The starting design was a 69-residue minibinder set against the strands and neighboring loops of a C-type lysozyme inhibitor domain-containing protein from Moraxella lincolnii. All structures and binding effects here are computed estimates that only experiments could confirm.

Target sequence: MKNLTKLIIATPAVALLAACATTPPVATTVGQIESFTCENDANVNAQYATNGDWANLTITMPELGLDNQAVTLKNAVTASGMRFVNDTNPNSTYEWHTKGDIGILSIVATDGNEYSVSCQK

Starting binder: SRSRFSRKTFKKFKKKKKELKKRLKKAGGAAAARIAKELRQFEELLEDIYAARSGSRSRSLRRRSRSRS

Predicted complex (target, then binder):
Amino acid sequence: MKNLTKLIIATPAVALLAACATTPPVATTVGQIESFTCENDANVNAQYATNGDWANLTITMPELGLDNQAVTLKNAVTASGMRFVNDTNPNSTYEWHTKGDIGILSIVATDGNEYSVSCQK
Amino acid sequence: SRSRFSRKTFKKFKKKKKELKKRLKKAGGAAAARIAKELRQFEELLEDIYAARSGSRSRSLRRRSRSRS
Repeated sequence: MKNLTKLIIATPAVALLAACATTPPVATTVGQIESFTCENDANVNAQYATNGDWANLTITMPELGLDNQAVTLKNAVTASGMRFVNDTNPNSTYEWHTKGDIGILSIVATDGNEYSVSCQK
Repeated sequence: SRSRFSRKTFKKFKKKKKELKKRLKKAGGAAAARIAKELRQFEELLEDIYAARSGSRSRSLRRRSRSRS
């Protein structure tokens, strides 16, 4: 009964051109991009180093005005699952906890407030 | 570094956990299986975040670099 109305994800051509030209050869140093849908119309695309040392996130988060904002986070200590942190900017901190098909993104923004969303693949 | 999740954030996610439990009790079939999986992963993730944050609890962290003698 559901209508498939979101067929319009169809502007792929241009992005492909850029990707084809610069891919490092060989070393599969990163995993596949994993797409998460989050609360408050946010989303996270995550790509992890295969050795687990870092994650590249592309964050869309309307609450903070982020639109495909790229951030690289480093692995950090956690009991289980995976935790990644970027605190290199003195005015903001990004934290990504993930386990299985879910994640939690937390950002302390430049205003000092914490913004957190839960996410699912 | 240490987890930064605030107490407000933990409360928010505990409420989400309770909501998922209610939905699971009402669900059947494939929806129940999906909600149960989500709930289990969410509970494990919250426990993991709590453990990372509790690094500031008073465990005997004095790990001791008392290295004298």

The binder's N-terminal loop ran past target residues R83, E95 and E114. On helix 1, K12 formed a salt bridge with the target's E39, and F13 lay over I104, S116, V117 and S118. On helix 2, L45 rested against the target's H97–K99 and I102–I104, flanked by F42 and I49, while E44 paired with K99 and D48 hydrogen-bonded to T78 and S80.

## Mutant 1: S3D and L45N

On a quick pass, S3D with L45N was predicted to hurt binding, and the mutant could not be placed reliably. S3 had hydrogen-bonded to the target's E95, which an aspartate might repel. Asparagine at 45 put a polar amide where leucine had covered the target's I102 and I104. Either swap could have been responsible.

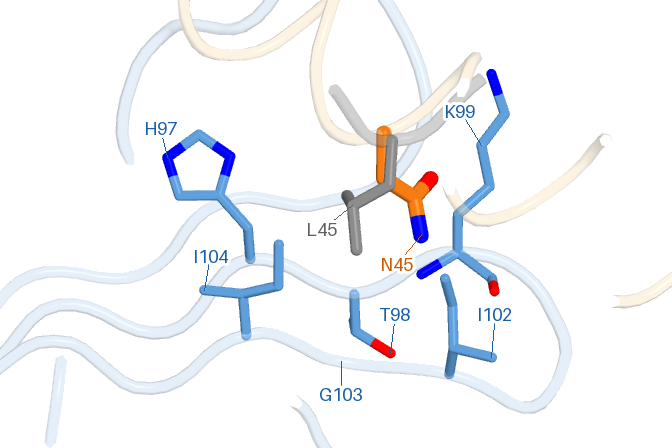
L45N laid onto the earlier pose near target H97–K99 and I102–I104, with the old side chain gray, the new one orange and target residues blue. Throughout, dashed lines are the polar contacts of just the one model drawn; some don't hold up in repeat predictions, and the text doesn't count them.

## Mutant 2: Q41Y, F42R, L45I and D48W

The Q41Y, F42R, L45I and D48W mutant had lower predicted affinity than the starting design, with no dependable pose. Binder residues 41, 42 and 45 had all touched the target's I102. A new charge beside that hydrophobic residue may have been costly, as may a bulky tryptophan facing the target's S80.

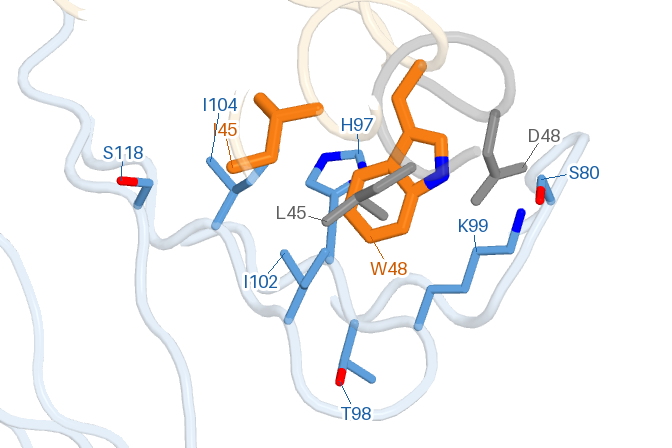
D48W and L45I with target S80, H97–K99, I102, I104 and S118.

## Mutant 3: F5K and K37R

For F5K with K37R, modelled binding held about steady, and the starting design was kept. F5 had leaned on the target's E95, I104 and S106, whereas lysine reached G112 and hydrogen-bonded to its backbone. R37 only grazed the target's D101. The binder's R53 gained bonds to S106 and E114, and D48 lost its bond to T78, so gains and losses may have cancelled.

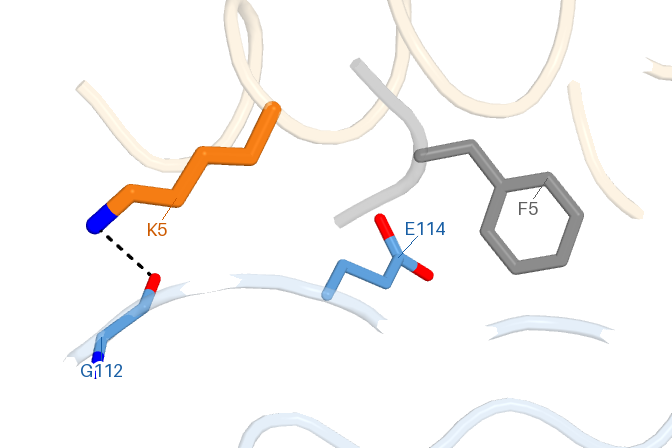
F5K near target G112 and E114, with the old binder laid onto the new pose.

## Mutant 4: R4Y and S58A

Relative to the starting design, R4Y with S58A greatly strengthened the predicted association, and both swaps were carried forward. R4 had contacted the target's T93, V108 and E95, while tyrosine settled against E114. The binder's F42 picked up I104, although D48 lost its bond to T78. Position 58 made no lasting contact either way, but alanine generally favors a helix more than serine does. The contacts alone did not explain so large a gain.

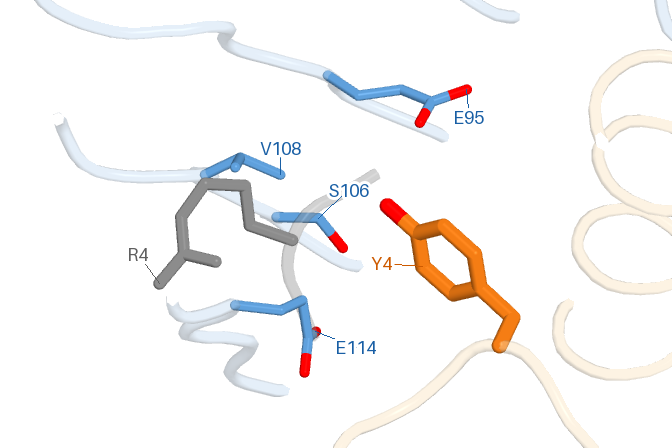
R4Y near target E95, S106, V108 and E114, with the old binder laid onto the new pose.

## Mutant 5: F5L and F13W

Judged against the best design so far, now mutant 4, F5L with F13W gave greatly diminished predicted binding. F5 had by then come to rest on the target's S116, and leucine merely brushed E114. W13 covered the same target residues as F13, but the binder's F42 lost I104. The larger ring may have crowded its neighbors, or the loop may have lost support.

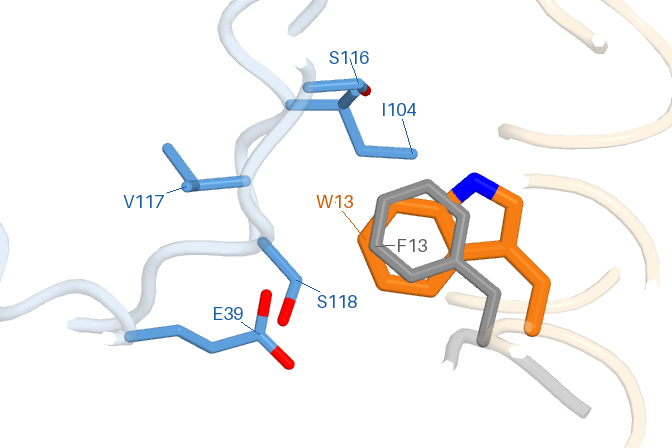
F13W with target E39, I104 and S116–S118.

## Mutant 6: S6H and L45Y

S6H with L45Y came out as strongly affinity-reducing in the prediction, and the pose was uncertain. S6 had bonded to the target's E114 through both backbone and side chain, a geometry histidine might not reproduce. Tyrosine may also have been too long for leucine's place between the target's H97 and I104.

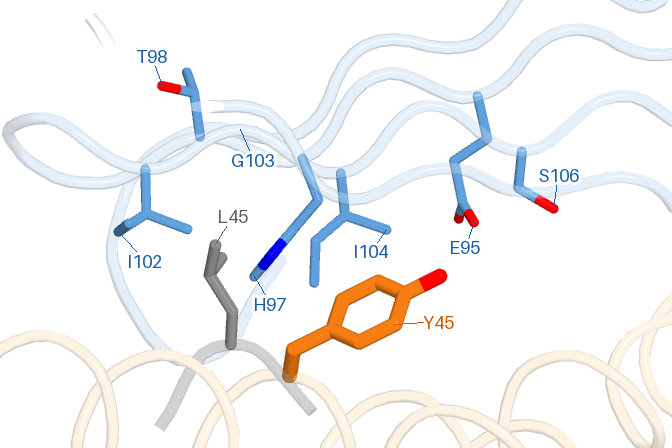
L45Y with target E95, H97, T98, I102–I104 and S106.

## Mutant 7: K12Y and L45I

K12Y with L45I was predicted to hurt binding badly. Y12 hydrogen-bonded to the target's E39 and the S118 backbone but could not replace lysine's salt bridge. I45 lost leucine's contacts with T98 and G103, perhaps because it branches closer to the backbone. The pose shifted, and the binder's K16 took over the pairing with E39 while F42 left I104. The new contacts apparently did not make up for the old fit.

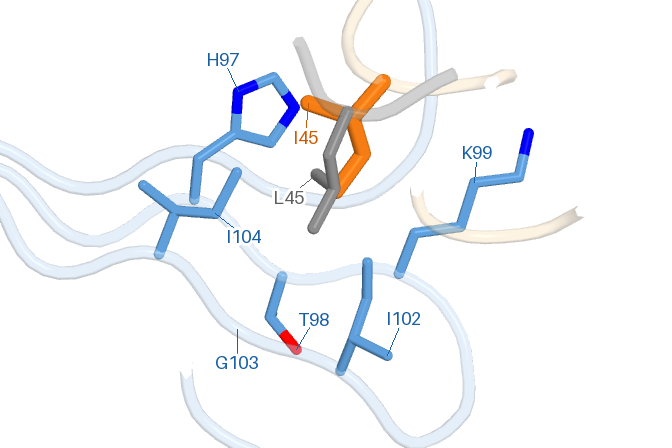
L45I with target H97–K99 and I102–I104.

## Mutant 8: K16P, Q41H, D48R and R53N

With K16P, Q41H, D48R and R53N, computed affinity was far lower than for the best design so far, and no trustworthy pose emerged. Proline could have disrupted helix 1 where K16 met the target's S118. On helix 2, the swaps changed the residues facing the target's I102 and S80 and removed the charge with which R53 now paired with E95.

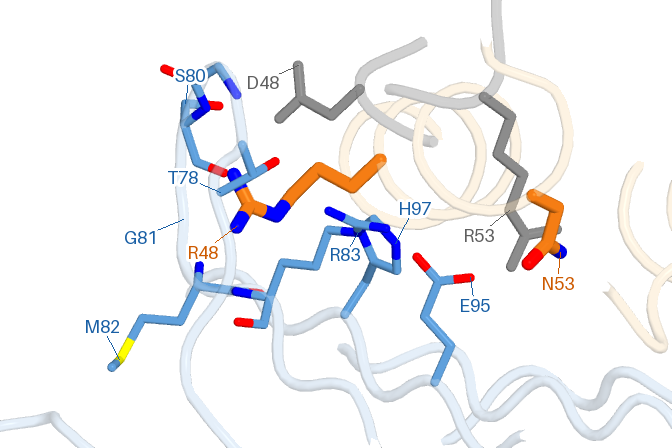
D48R and R53N laid onto the earlier pose near target T78–R83, E95 and H97.

## Mutant 9: K12Y and F42L

For K12Y with F42L, predicted binding was much lower, and the binder's placement was unresolved. Tyrosine again removed the charge facing the target's E39, while leucine offered I104 less surface than phenylalanine had. Both mutants carrying K12Y fared poorly, which suggested a preference for lysine, though neither tested it alone.

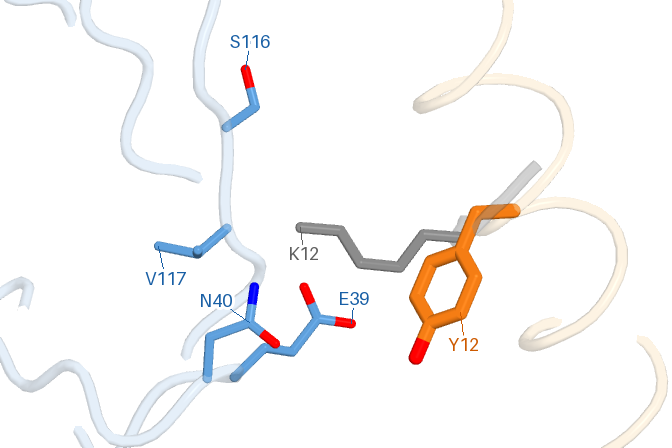
K12Y laid onto the earlier pose near target E39, N40, S116 and V117.

## Mutant 10: K16N, F42H, E44Y and R53Q

Relative to the best design so far, K16N, F42H, E44Y and R53Q sharply weakened the modelled association, leaving no reliable pose. The swaps ruled out two salt bridges, from E44 to the target's K99 and from R53 to its E95. They also shortened the side chain facing S118 and put a more polar ring beside I104. Any of these could have contributed.

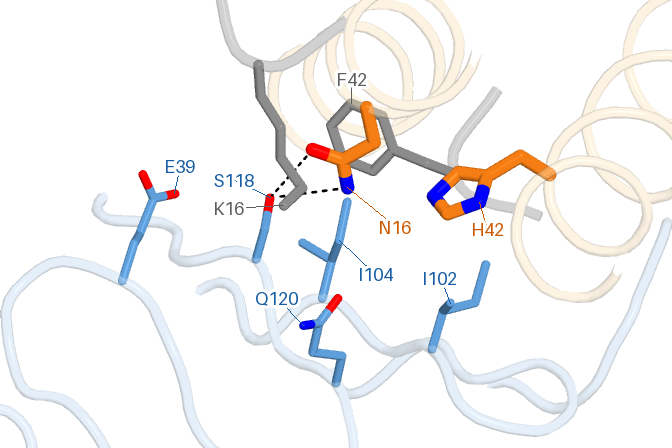
F42H and K16N with target E39, I102, I104, S118 and Q120.

## Mutant 11: Y4K and Q41E

Y4K with Q41E conferred essentially no change in predicted binding, so mutant 4 stayed. Lysine gave up the tyrosine's contact with the target's E114. E41 kept glutamine's contact with I102 and added a hydrogen bond to the D101 backbone. Either these effects offset each other or the ring at position 4 mattered little.

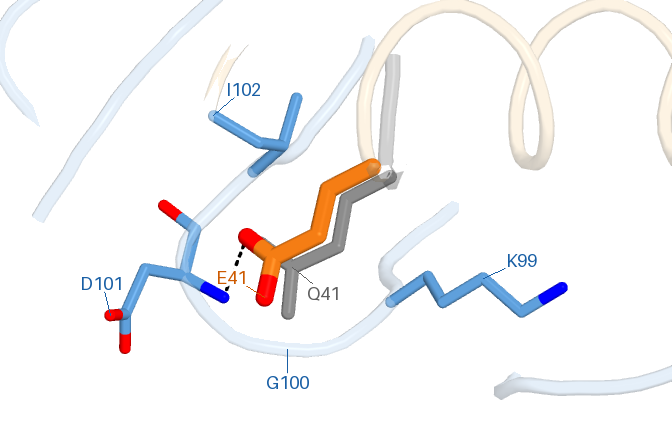
Q41E with target K99–I102.

## Mutant 12: K8L and E38V

K8L with E38V was computed to be strongly affinity-reducing. Position 8 had no steady hold on the target before or after. E38 had skimmed the target's I102 and Q120, and valine sat against Q120. The binder's first three residues regained bonds to R83 and E95, while D48 lost its bond to the S80 backbone. These changes did not readily explain the drop, though valine's low helix propensity might have played a part.

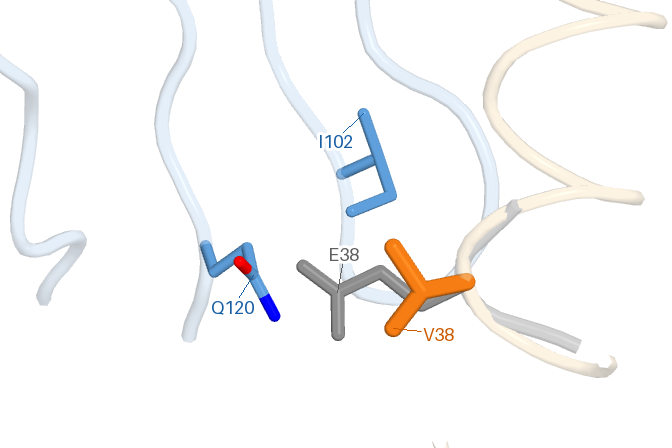
E38V with target I102 and Q120.

## Mutant 13: K37R, E38N, Q41E and S56A

K37R, E38N, Q41E and S56A together were predicted to help binding, and this became the best design so far. N38 sat more fully against the target's I102 than glutamate had. E41 added contacts with K99 and G100 and bonded to the D101 backbone. R37 lost lysine's salt bridge to D101, and position 56 remained without steady contact. A closer fit around this target loop was a plausible cause, but K37R and Q41E had each appeared in a neutral mutant, so no single swap could take the credit.

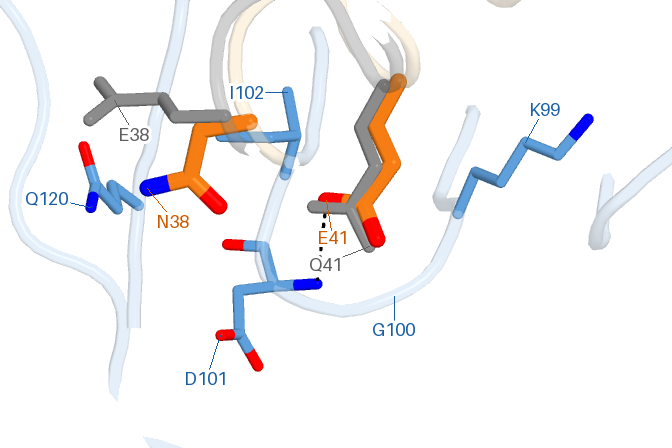
Q41E and E38N with target K99–I102 and Q120.

## Mutant 14: T9D and L46I

The T9D and L46I mutant had far lower predicted affinity than mutant 13. T9 had hydrogen-bonded to the target's E114, whereas aspartate put a like charge beside it. I46 kept only a glancing contact with I104. The binder also lost the side-chain bond from S6 to E114 and the salt bridge from R53 to E95, though R37 gained one with D101. Repulsion and looser packing were both plausible causes.

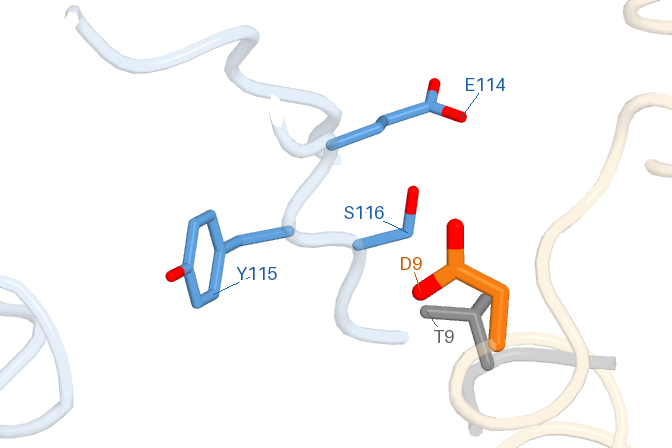
T9D with target E114–S116.

## Mutant 15: T9V and R53A

For T9V with R53A, modelled binding was much lower. Valine is about the size of threonine and still touched the target's S116, but it had no hydroxyl for E114 and lost that contact. Alanine at 53 gave up the salt bridge to E95. Two acidic target residues each lost a partner, which probably accounted for some of the drop.

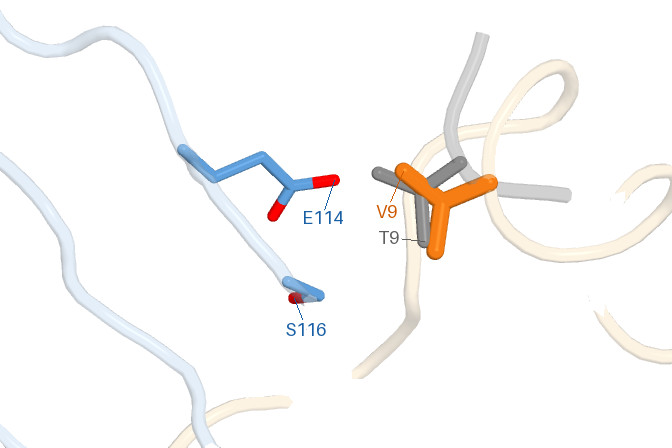
T9V with target E114 and S116.

## Mutant 16: R37S, E41Y, F42I and L45A

Relative to the best design so far, R37S, E41Y, F42I and L45A greatly weakened the predicted association, and the pose could not be trusted. F42 and L45 had both covered the target's I102 and I104, so smaller side chains probably left gaps. The other two swaps replaced the residues that had faced D101.

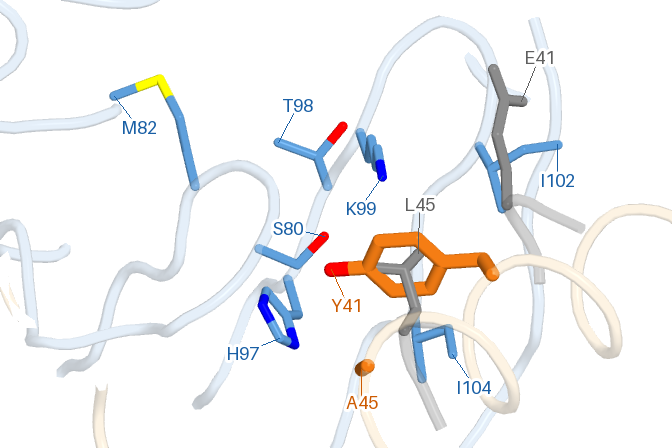
E41Y and L45A with target S80, M82, H97–K99, I102 and I104.

## Mutant 17: N38K, E41N, L46W and D48W

N38K, E41N, L46W and D48W conferred much poorer computed binding, with no clear docking position. Tryptophans replaced a leucine against the target's I104 and an aspartate bonded to S80, and may have been too bulky. The swaps at 38 and 41 could also have disturbed the fit around the target's I102.

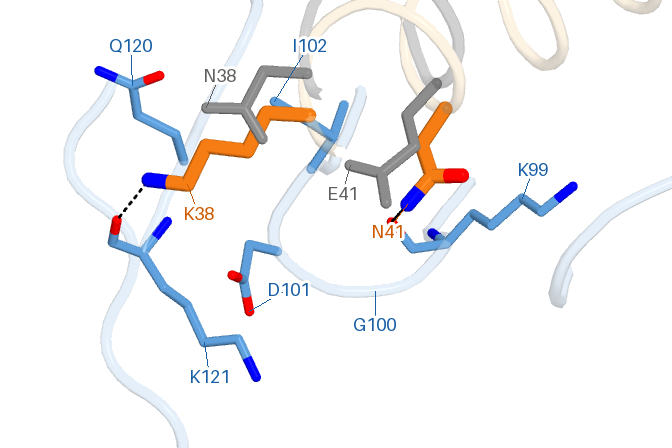
E41N and N38K with target K99–I102, Q120 and K121.

## Mutant 18: E41S and I49F

E41S with I49F was predicted to be strongly affinity-reducing. Serine still touched the target's K99 and I102 but lost G100 and the bond to the D101 backbone, presumably for lack of reach. F49 kept I104 but lost H97, so the larger side chain covered less of that patch.

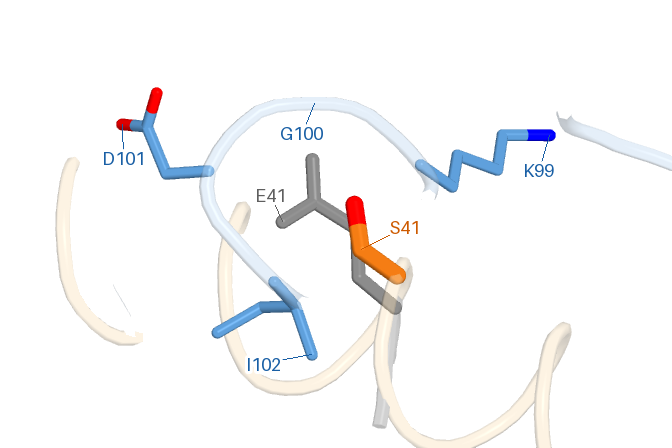
E41S with target K99–I102.

## Mutant 19: E44D and D48A

E44D with D48A was predicted to help binding, and both swaps were kept. The shorter D44 preserved the salt bridge with the target's K99. A48 traded hydrogen bonds to S80 for simple contact, perhaps sparing the cost of partly burying a carboxylate. The binder's R37 paired with D101, but S6 and T9 lost side-chain bonds to E114 and F42 left S118, so the contacts only partly explained the gain.

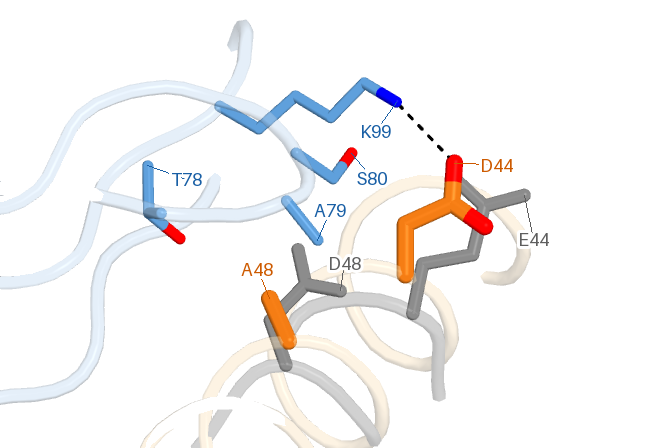
D48A and E44D with target T78–S80 and K99.

## The resulting design

Mutant 19 was the best overall, with a confidently modelled interface and far stronger predicted binding than the start. It carried R4Y, K37R, E38N, Q41E, E44D, D48A, S56A and S58A.

Final binder: SRSYFSRKTFKKFKKKKKELKKRLKKAGGAAAARIARNLREFEDLLEAIYAARSGARARSLRRRSRSRS

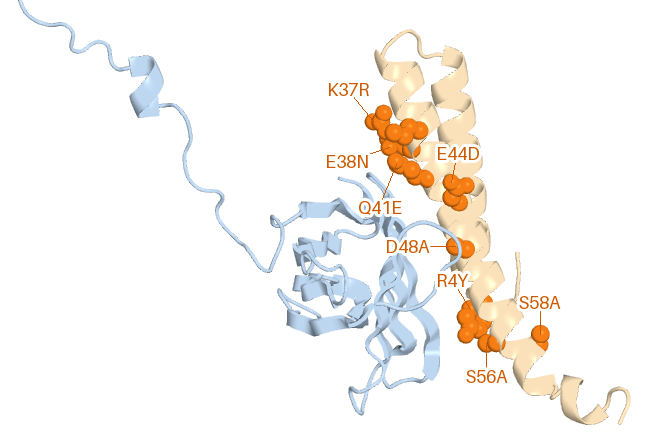
The whole final complex, with the target pale blue, the binder pale orange and side chains that differ from the start as orange spheres.

## What this target wants

The predictions favored a hydrophobic center of binder residues F13, F42, L45, L46 and I49 over the patch around the target's I102 and I104. Every mutant that altered one of these fared worse, even with similar side chains, although swaps were never tested singly.

Around that center, they favored positive binder residues at 12, 37 and 53, facing the target's E39, D101 and E95, and an acid at 44 facing K99. The best design also had asparagine at 38 bonding to D101 and Q120, glutamate at 41 reaching the D101 backbone, and a small alanine at 48 against S80. Threonine was preferred at 9, although its bond to E114 proved dispensable, and positions 4 and 5 each tolerated lysine.

The predictions argued against polar or resized side chains in the center, bulky ones at 48, an acid beside the target's E114, and stripping the charge from binder positions 12 or 53.